# Designing a minibinder against a bacterial replication modulator

The target is the negative modulator of initiation of replication from Tolumonas auensis, or possibly one domain of it. The binding site spans its N-terminal strand, the short helices that follow, a long connecting segment and a further helical surface.

Target sequence: MKTIEVDDQIYRYIASRTLHIGESASDILRRLLALPLDTEPTVALGHEANAEQTDEVSTDVLTMLLDNAQLAKEESAIARFMLILSALYRSQPDAFRHAADIKGRKRIYFAEDPQALLDNGKTTKPKPVPETPYWVITNTNTGRKRLIIEQLMQAMGYSADLIAEVCNKV

The binder has 72 residues, forming a short strand and three helices.

Starting sequence: SNYVVVYEKEMEALLERLKRDLKRYAGASSDFRLMYENIDGVRGNPKLMIRWMVVFLKLVERHRRRVAAANQ

All structures and binding effects described here are computed, and none has been measured. Each mutant is built on and compared with the baseline, the best design so far. Mutations always refer to the binder.

## 1. D31E/L34F

Does D31E/L34F, in helix 2, compromise recognition of the target?

Yes, predicted recognition is compromised, and the starting design remains the baseline. Asp31 rests against target Val61, which Glu31 only grazes. Phe34 keeps leucine's contact with target Arg90 but trades Ser91 for Met64 and Leu65. That hydrophobic pairing looks reasonable, so the contacts do not clearly explain the loss.

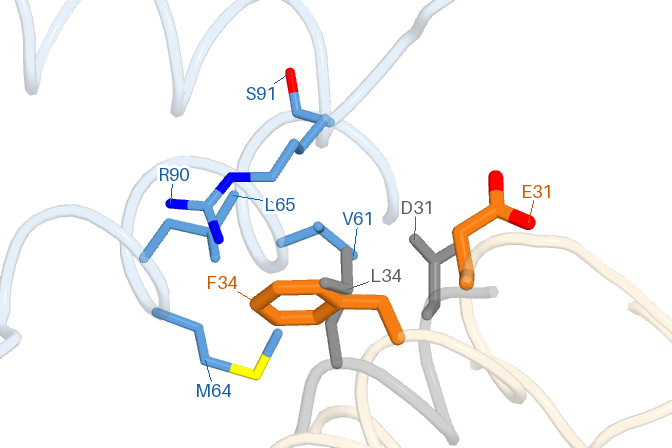
D31E/L34F near target Val61, Met64, Leu65 and Arg90, with old side chains gray, new ones orange and target residues blue. Throughout, dashed lines are the polar contacts of just the one model drawn; the description keeps to bonds found in a majority of the models.

## 2. V5T/Y7D

Evaluate V5T/Y7D, in the strand and following loop: better binder, worse binder, or equivalent?

Equivalent, by prediction, so neither mutation is kept. Both positions lose contact with target Ser24 but still touch Met1 and retain their backbone hydrogen bonds to Ala25 and Ser26, respectively. Those bonds need no particular side chain, which may explain the tolerance.

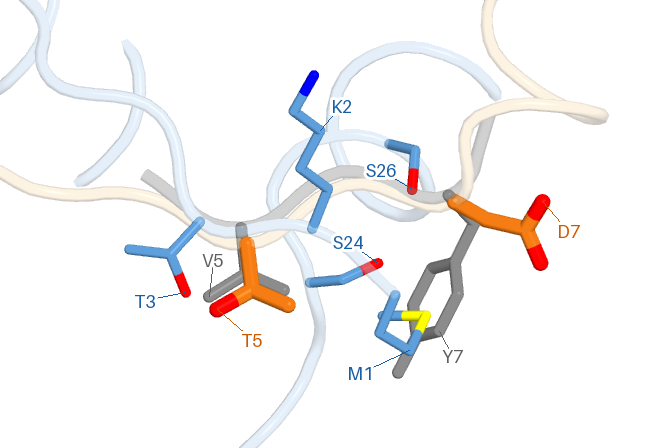
V5T/Y7D beside target Met1, Ser24 and Ser26.

## 3. D21N/D31E/V67L

Would D21N/D31E/V67L, with one mutation in each helix, bind better or worse than the baseline?

Slightly better, as modelled, and it becomes the baseline. Asp21 hardly reaches target Leu33, whereas Asn21 hydrogen-bonds to its backbone; an amide can donate a hydrogen bond that a carboxylate cannot. Glu31 stays on target Val61 and adds hydrogen bonds to Ser58 and Gln92. Leu67 exchanges a faint contact with target Leu45 for packing against Pro41. Any of these could contribute.

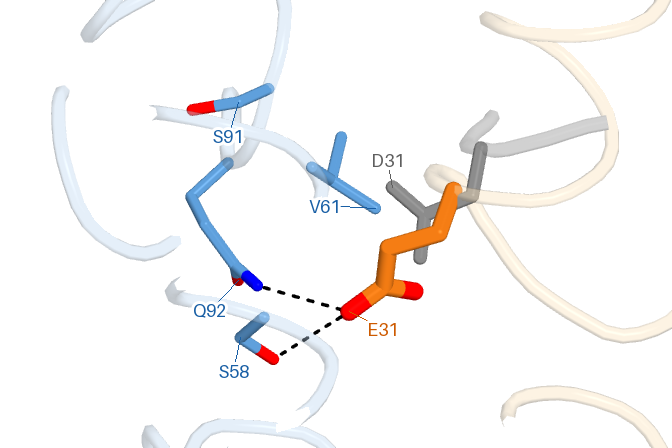
D31E with target Ser58, Val61, Ser91 and Gln92.

## 4. N2P/M49A

Does N2P/M49A compromise recognition of the target?

Probably yes, according to the prediction, so the baseline stands. Just before the strand, Pro2 preserves the backbone bond to target Val6 and lies against Asp7, Asp8 and Tyr11, but lacks asparagine's hydrogen bond to Asp8. Neither Met49 nor Ala49, in helix 3, touches the target consistently, so any effect there would presumably be indirect.

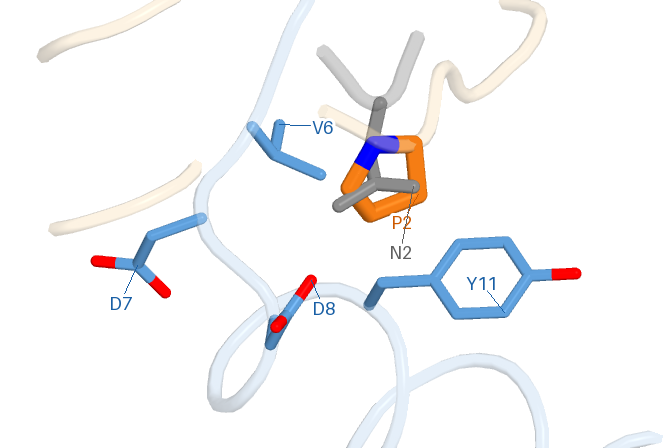
N2P beside target Val6, Asp7, Asp8 and Tyr11.

## 5. V4T/R66L

Evaluate V4T/R66L: better binder, worse binder, or equivalent?

A worse binder, by prediction, and it is dropped. In the strand, Val4 pairs with the backbone of target Ile4 and nestles among Val6, Tyr11 and Ala25. Thr4 touches only target Thr3, and the backbone bond to target Val6 passes from binder Asn2 to Tyr3. This suggests that a polar group in a hydrophobic spot makes the strand slip. However, position 66 in helix 3 also changes, exchanging a hydrogen bond to target Asn50 for contact with His47.

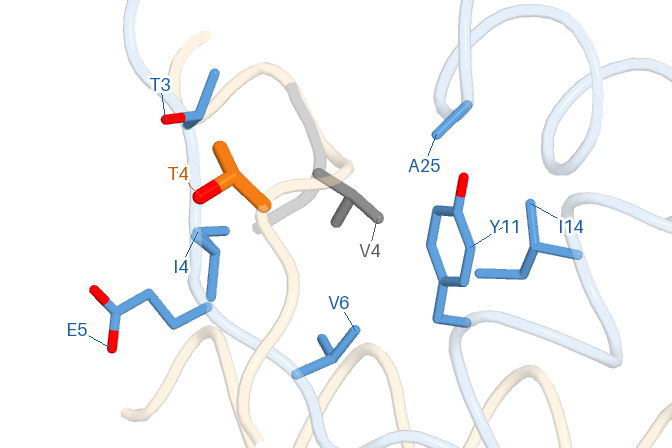
V4T among target Thr3, Ile4, Val6, Tyr11 and Ala25.

## 6. R24K/L67A

Would R24K/L67A bind better or worse than the baseline?

Neither; predicted binding is about the same, and the baseline stays. In helix 1, Lys24 replaces arginine's hydrogen bond to the backbone of target Pro36 with a salt bridge to Asp38 and a backbone bond to Thr42. Ala67 gives up leucine's packing against target Pro41. These contacts with the connecting segment seem either minor or interchangeable.

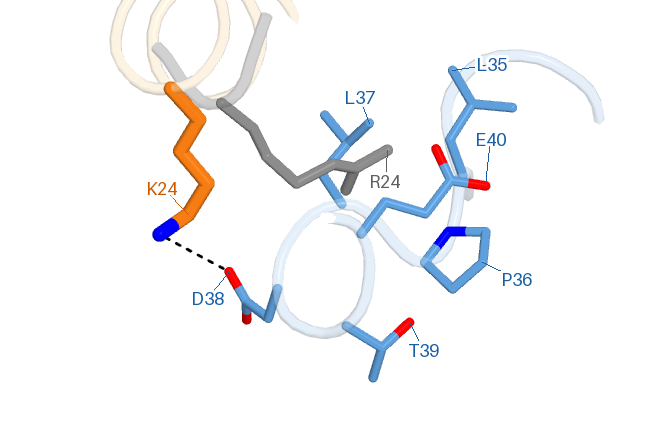
R24K alongside target Pro36, Leu37 and Asp38.

## 7. W52N/M53I

Does W52N/M53I, in helix 3, compromise recognition of the target?

No, predicted recognition improves, and both mutations join the baseline. Asn52 maintains tryptophan's contact with target Met64 and adds a hydrogen bond to Asn68, while nearby binder Leu48 gains contact with target Asp67 and Asn68. Ile53 covers target Leu29 and Leu33 as methionine does. A small amide may suit this partly polar patch better than a bulky ring, although the two mutations are not separated here.

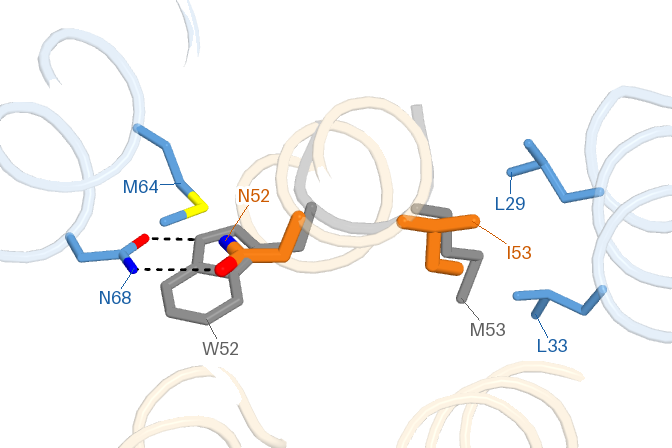
W52N/M53I with target Leu29, Leu33, Met64 and Asn68.

## 8. V5Y/L14F

Evaluate V5Y/L14F: better binder, worse binder, or equivalent?

A worse binder, as computed, so it is set aside. Compared with valine, Tyr5 trades target Ser24 for Thr3 and adds a backbone bond to Ser26. In helix 1, Phe14 meets the same target residues as leucine: Ser26, Leu29 and Arg30. Binder Leu18 loses target Leu33, perhaps because of the added bulk, but the contacts offer no firm explanation.

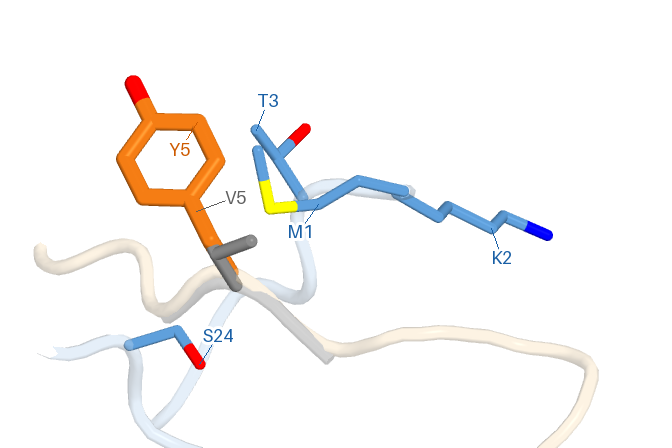
V5Y near target Met1, Lys2, Thr3 and Ser24.

## 9. R17I/N45D

Would R17I/N45D bind better or worse than the baseline?

Neither; binding is expected to be similar, and the pair is not kept. In helix 1, Ile17 preserves arginine's contact with target Leu33 and adds Arg30, suggesting that nonpolar packing suffices here. Loop position 45 only brushes target Gln70, whether it is asparagine or aspartate.

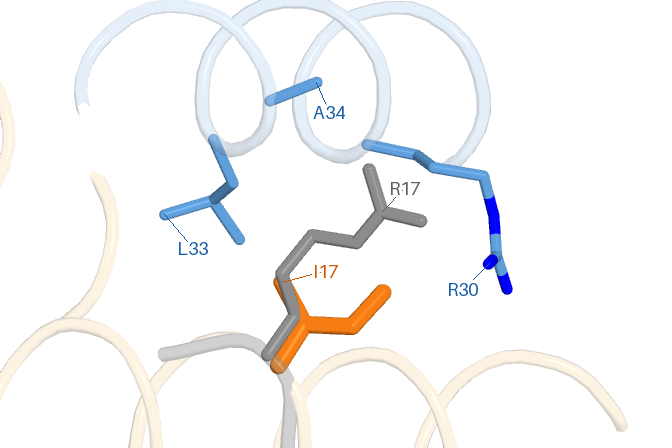
R17I beside target Arg30, Leu33 and Ala34.

## 10. Y7D/N52Y

Does Y7D/N52Y compromise recognition of the target?

Yes, modelled recognition suffers, and the baseline is unchanged. Asp7 again loses target Ser24 while holding Met1 and Ser26. Tyr52 still touches target Met64 but forfeits the hydrogen bond to Asn68. Because Y7D is tolerated in mutant 2, the return of an aromatic ring at position 52 is the likelier cause.

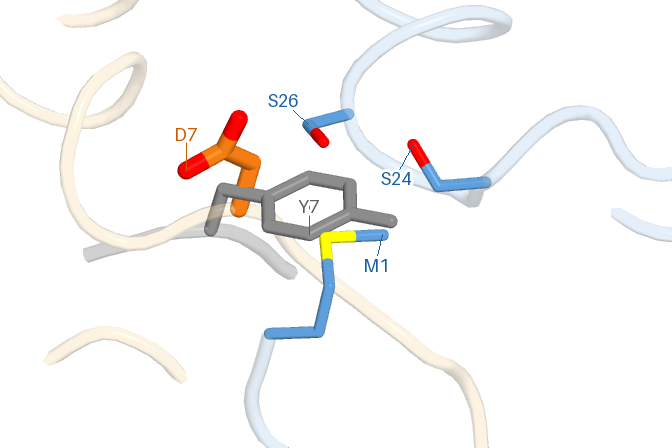
Y7D with target Met1, Ser24 and Ser26.

## 11. V5E

Evaluate V5E: better binder, worse binder, or equivalent?

Equivalent in the prediction, so valine stays. Like threonine, Glu5 loses target Ser24 but keeps the Met1 contact and the backbone bond to Ala25. Tolerance of a charge suggests that this strand position works mainly through its backbone.

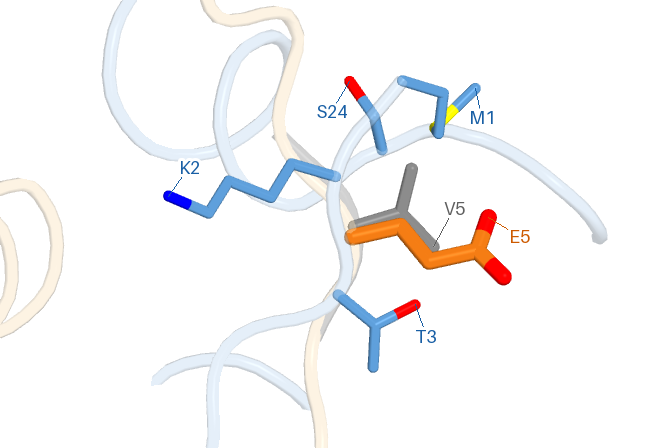
V5E near target Met1, Lys2, Thr3 and Ser24.

## 12. Y7Q

Would Y7Q bind better or worse than the baseline?

Neither; computed binding is about the same, and tyrosine stays. Gln7 retains the contacts with target Met1 and Ser26, loses Ser24 and gains a hydrogen bond to Asp27. The ring appears dispensable, and the new bond brings no evident net benefit.

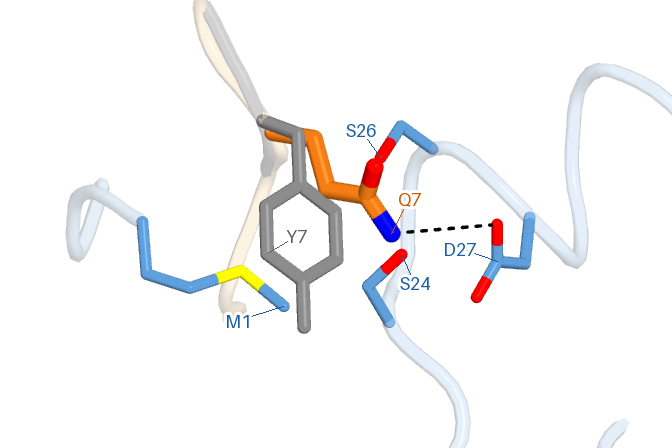
Y7Q beside target Met1, Ser24, Ser26 and Asp27.

## 13. N52Y/R65M

Does N52Y/R65M, in helix 3, compromise recognition of the target?

Yes, recognition is predicted to weaken, and the mutant is dropped. Tyr52 again keeps target Met64 without bonding to Asn68, and neighboring binder Arg51 loses its salt bridge to target Asp7. Met65 gives up only arginine's marginal contact with target Val57, so suspicion again falls on N52Y.

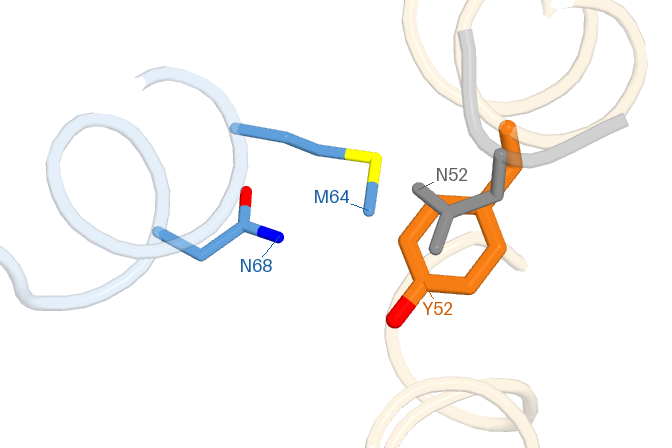
N52Y with target Met64 and Asn68.

## 14. E10T/I50M/R65I

Evaluate E10T/I50M/R65I: better binder, worse binder, or equivalent?

A worse binder, as modelled, so the baseline holds. In helix 1, Thr10 escapes glutamate's like-charge encounter with target Asp27 and hydrogen-bonds to Ser26, but sacrifices a salt bridge to Arg30. In helix 3, Met50 touches target Ile4 and Leu29 as isoleucine does, and Ile65 has no lasting contact. Binder Val5 also loses its backbone bond to target Ala25. Either the missing salt bridge or a disturbed strand could be responsible.

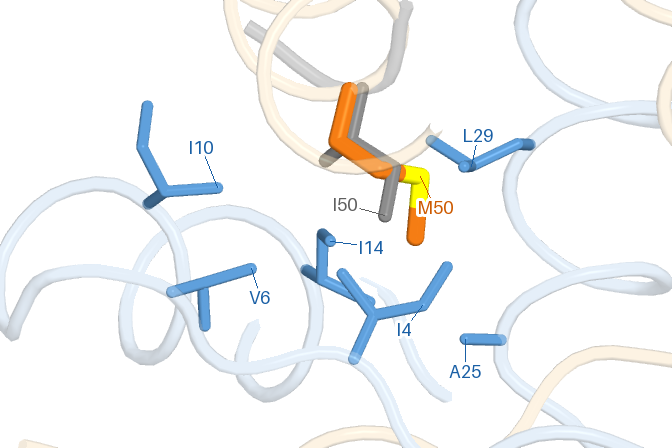
I50M among target Ile4, Val6, Ala25 and Leu29.

## 15. R65M

Would R65M alone bind better or worse than the baseline?

Neither; predicted binding hardly changes, and arginine stays. Met65 has no stable target partner, and Arg65 only skims target Val57, so there seems little to lose. This points to N52Y as the damaging mutation in mutant 13.

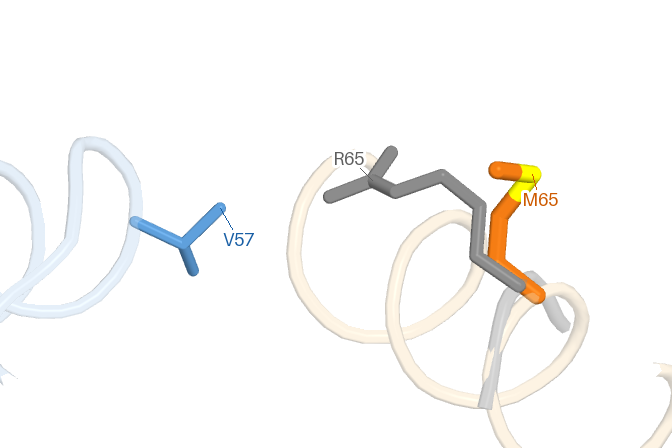
R65M near target Val57.

## 16. M11S/L34Q/V55M

Does M11S/L34Q/V55M compromise recognition of the target?

Yes, predicted recognition is far worse, and all three are discarded. In helix 1, Ser11 loses methionine's slight contact with target Ser26. Gln34 leaves leucine's partners, target Leu65 and Arg90, for Tyr89 and the backbone of Glu131. In helix 3, Met55 keeps valine's contacts with target Val61 and Met64 but trades Asp60 for Leu65. The binder's strand also loses its Val4 contact with target Tyr11. Added polarity and length at a hydrophobic patch may unsettle the wider interface, though no mutation can be singled out.

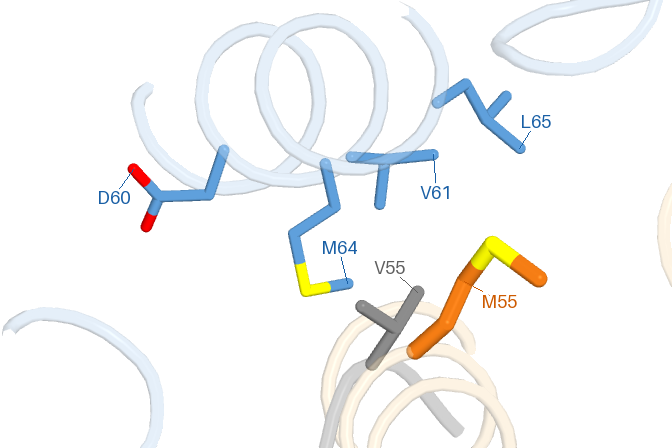
V55M against target Asp60, Val61, Met64 and Leu65.

## 17. V54W

Evaluate V54W, in helix 3: better binder, worse binder, or equivalent?

A slightly better binder, by prediction, and it becomes the baseline. Val54 touches target Ile10, Tyr13 and Ile14. Trp54 keeps the first two, loses Ile14 and reaches Gln9 and Asp60. Its broad ring may help by bridging two target helices. Binder Lys58 and Glu61 lose packing against target Tyr13, which may limit the gain.

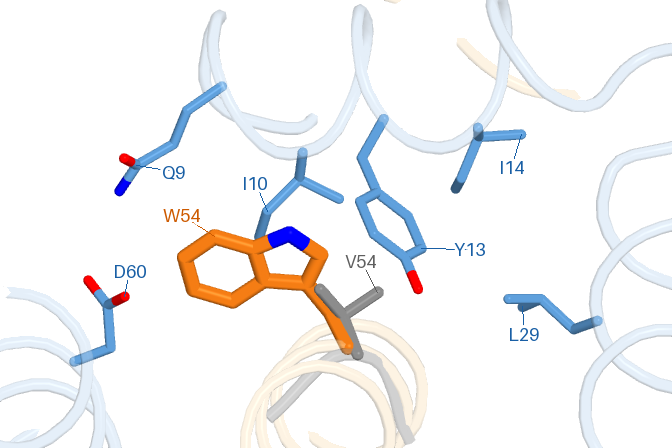
V54W among target Gln9, Ile10, Tyr13, Ile14 and Asp60.

## What this target wants from a binder

The best design is mutant 17, which carries D21N/D31E/W52N/M53I/V54W/V67L and is predicted to bind far better than the starting design.

Final sequence: SNYVVVYEKEMEALLERLKRNLKRYAGASSEFRLMYENIDGVRGNPKLMIRNIWVFLKLVERHRRRLAAANQ

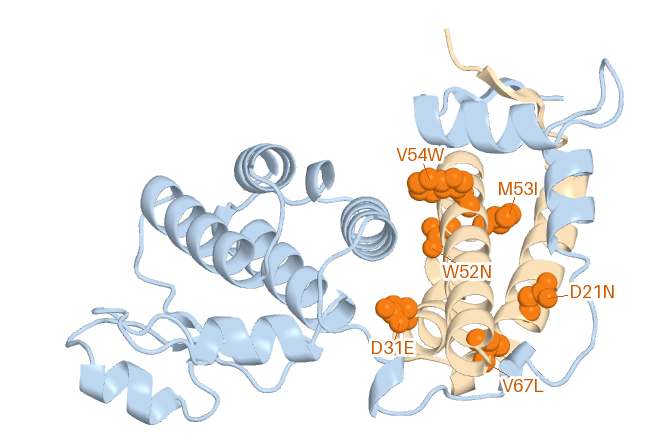
The final complex, with the target pale blue, the binder pale orange and side chains that differ from the start as orange spheres.

The predictions favor a strand held by its backbone, with binder positions 2, 4, 5 and 6 bonding to target Val6, Ile4, Ala25 and Lys2, respectively. Position 4 appears to need a nonpolar side chain such as valine, whereas 5 and 7 accept polar or acidic ones.

Helix 3 carries much of the modelled interface. The favored combination places Ile50 against target Ile4 and Val6, Asn52 beside target Asn68, Ile53 on target Leu29 and Leu33, Trp54 across target Ile10 and Tyr13, and compact Val55 on target Val61 and Met64. Binder Leu14 and Leu34 add packing from the other helices, and Asn21 bonds to the target backbone. Binder Arg51, Lys58 and Arg62 pair with acidic target residues, though no mutant tests them. Positions 17, 24, 45, 65 and 67 tolerate some change.

The predictions argue most clearly against tyrosine at 52. More tentatively, since these mutations come only in combinations, they disfavor proline at 2, polar residues at 4 or 34, aromatic rings at 5, 14 or 34, threonine at 10, and methionine at 50 or 55.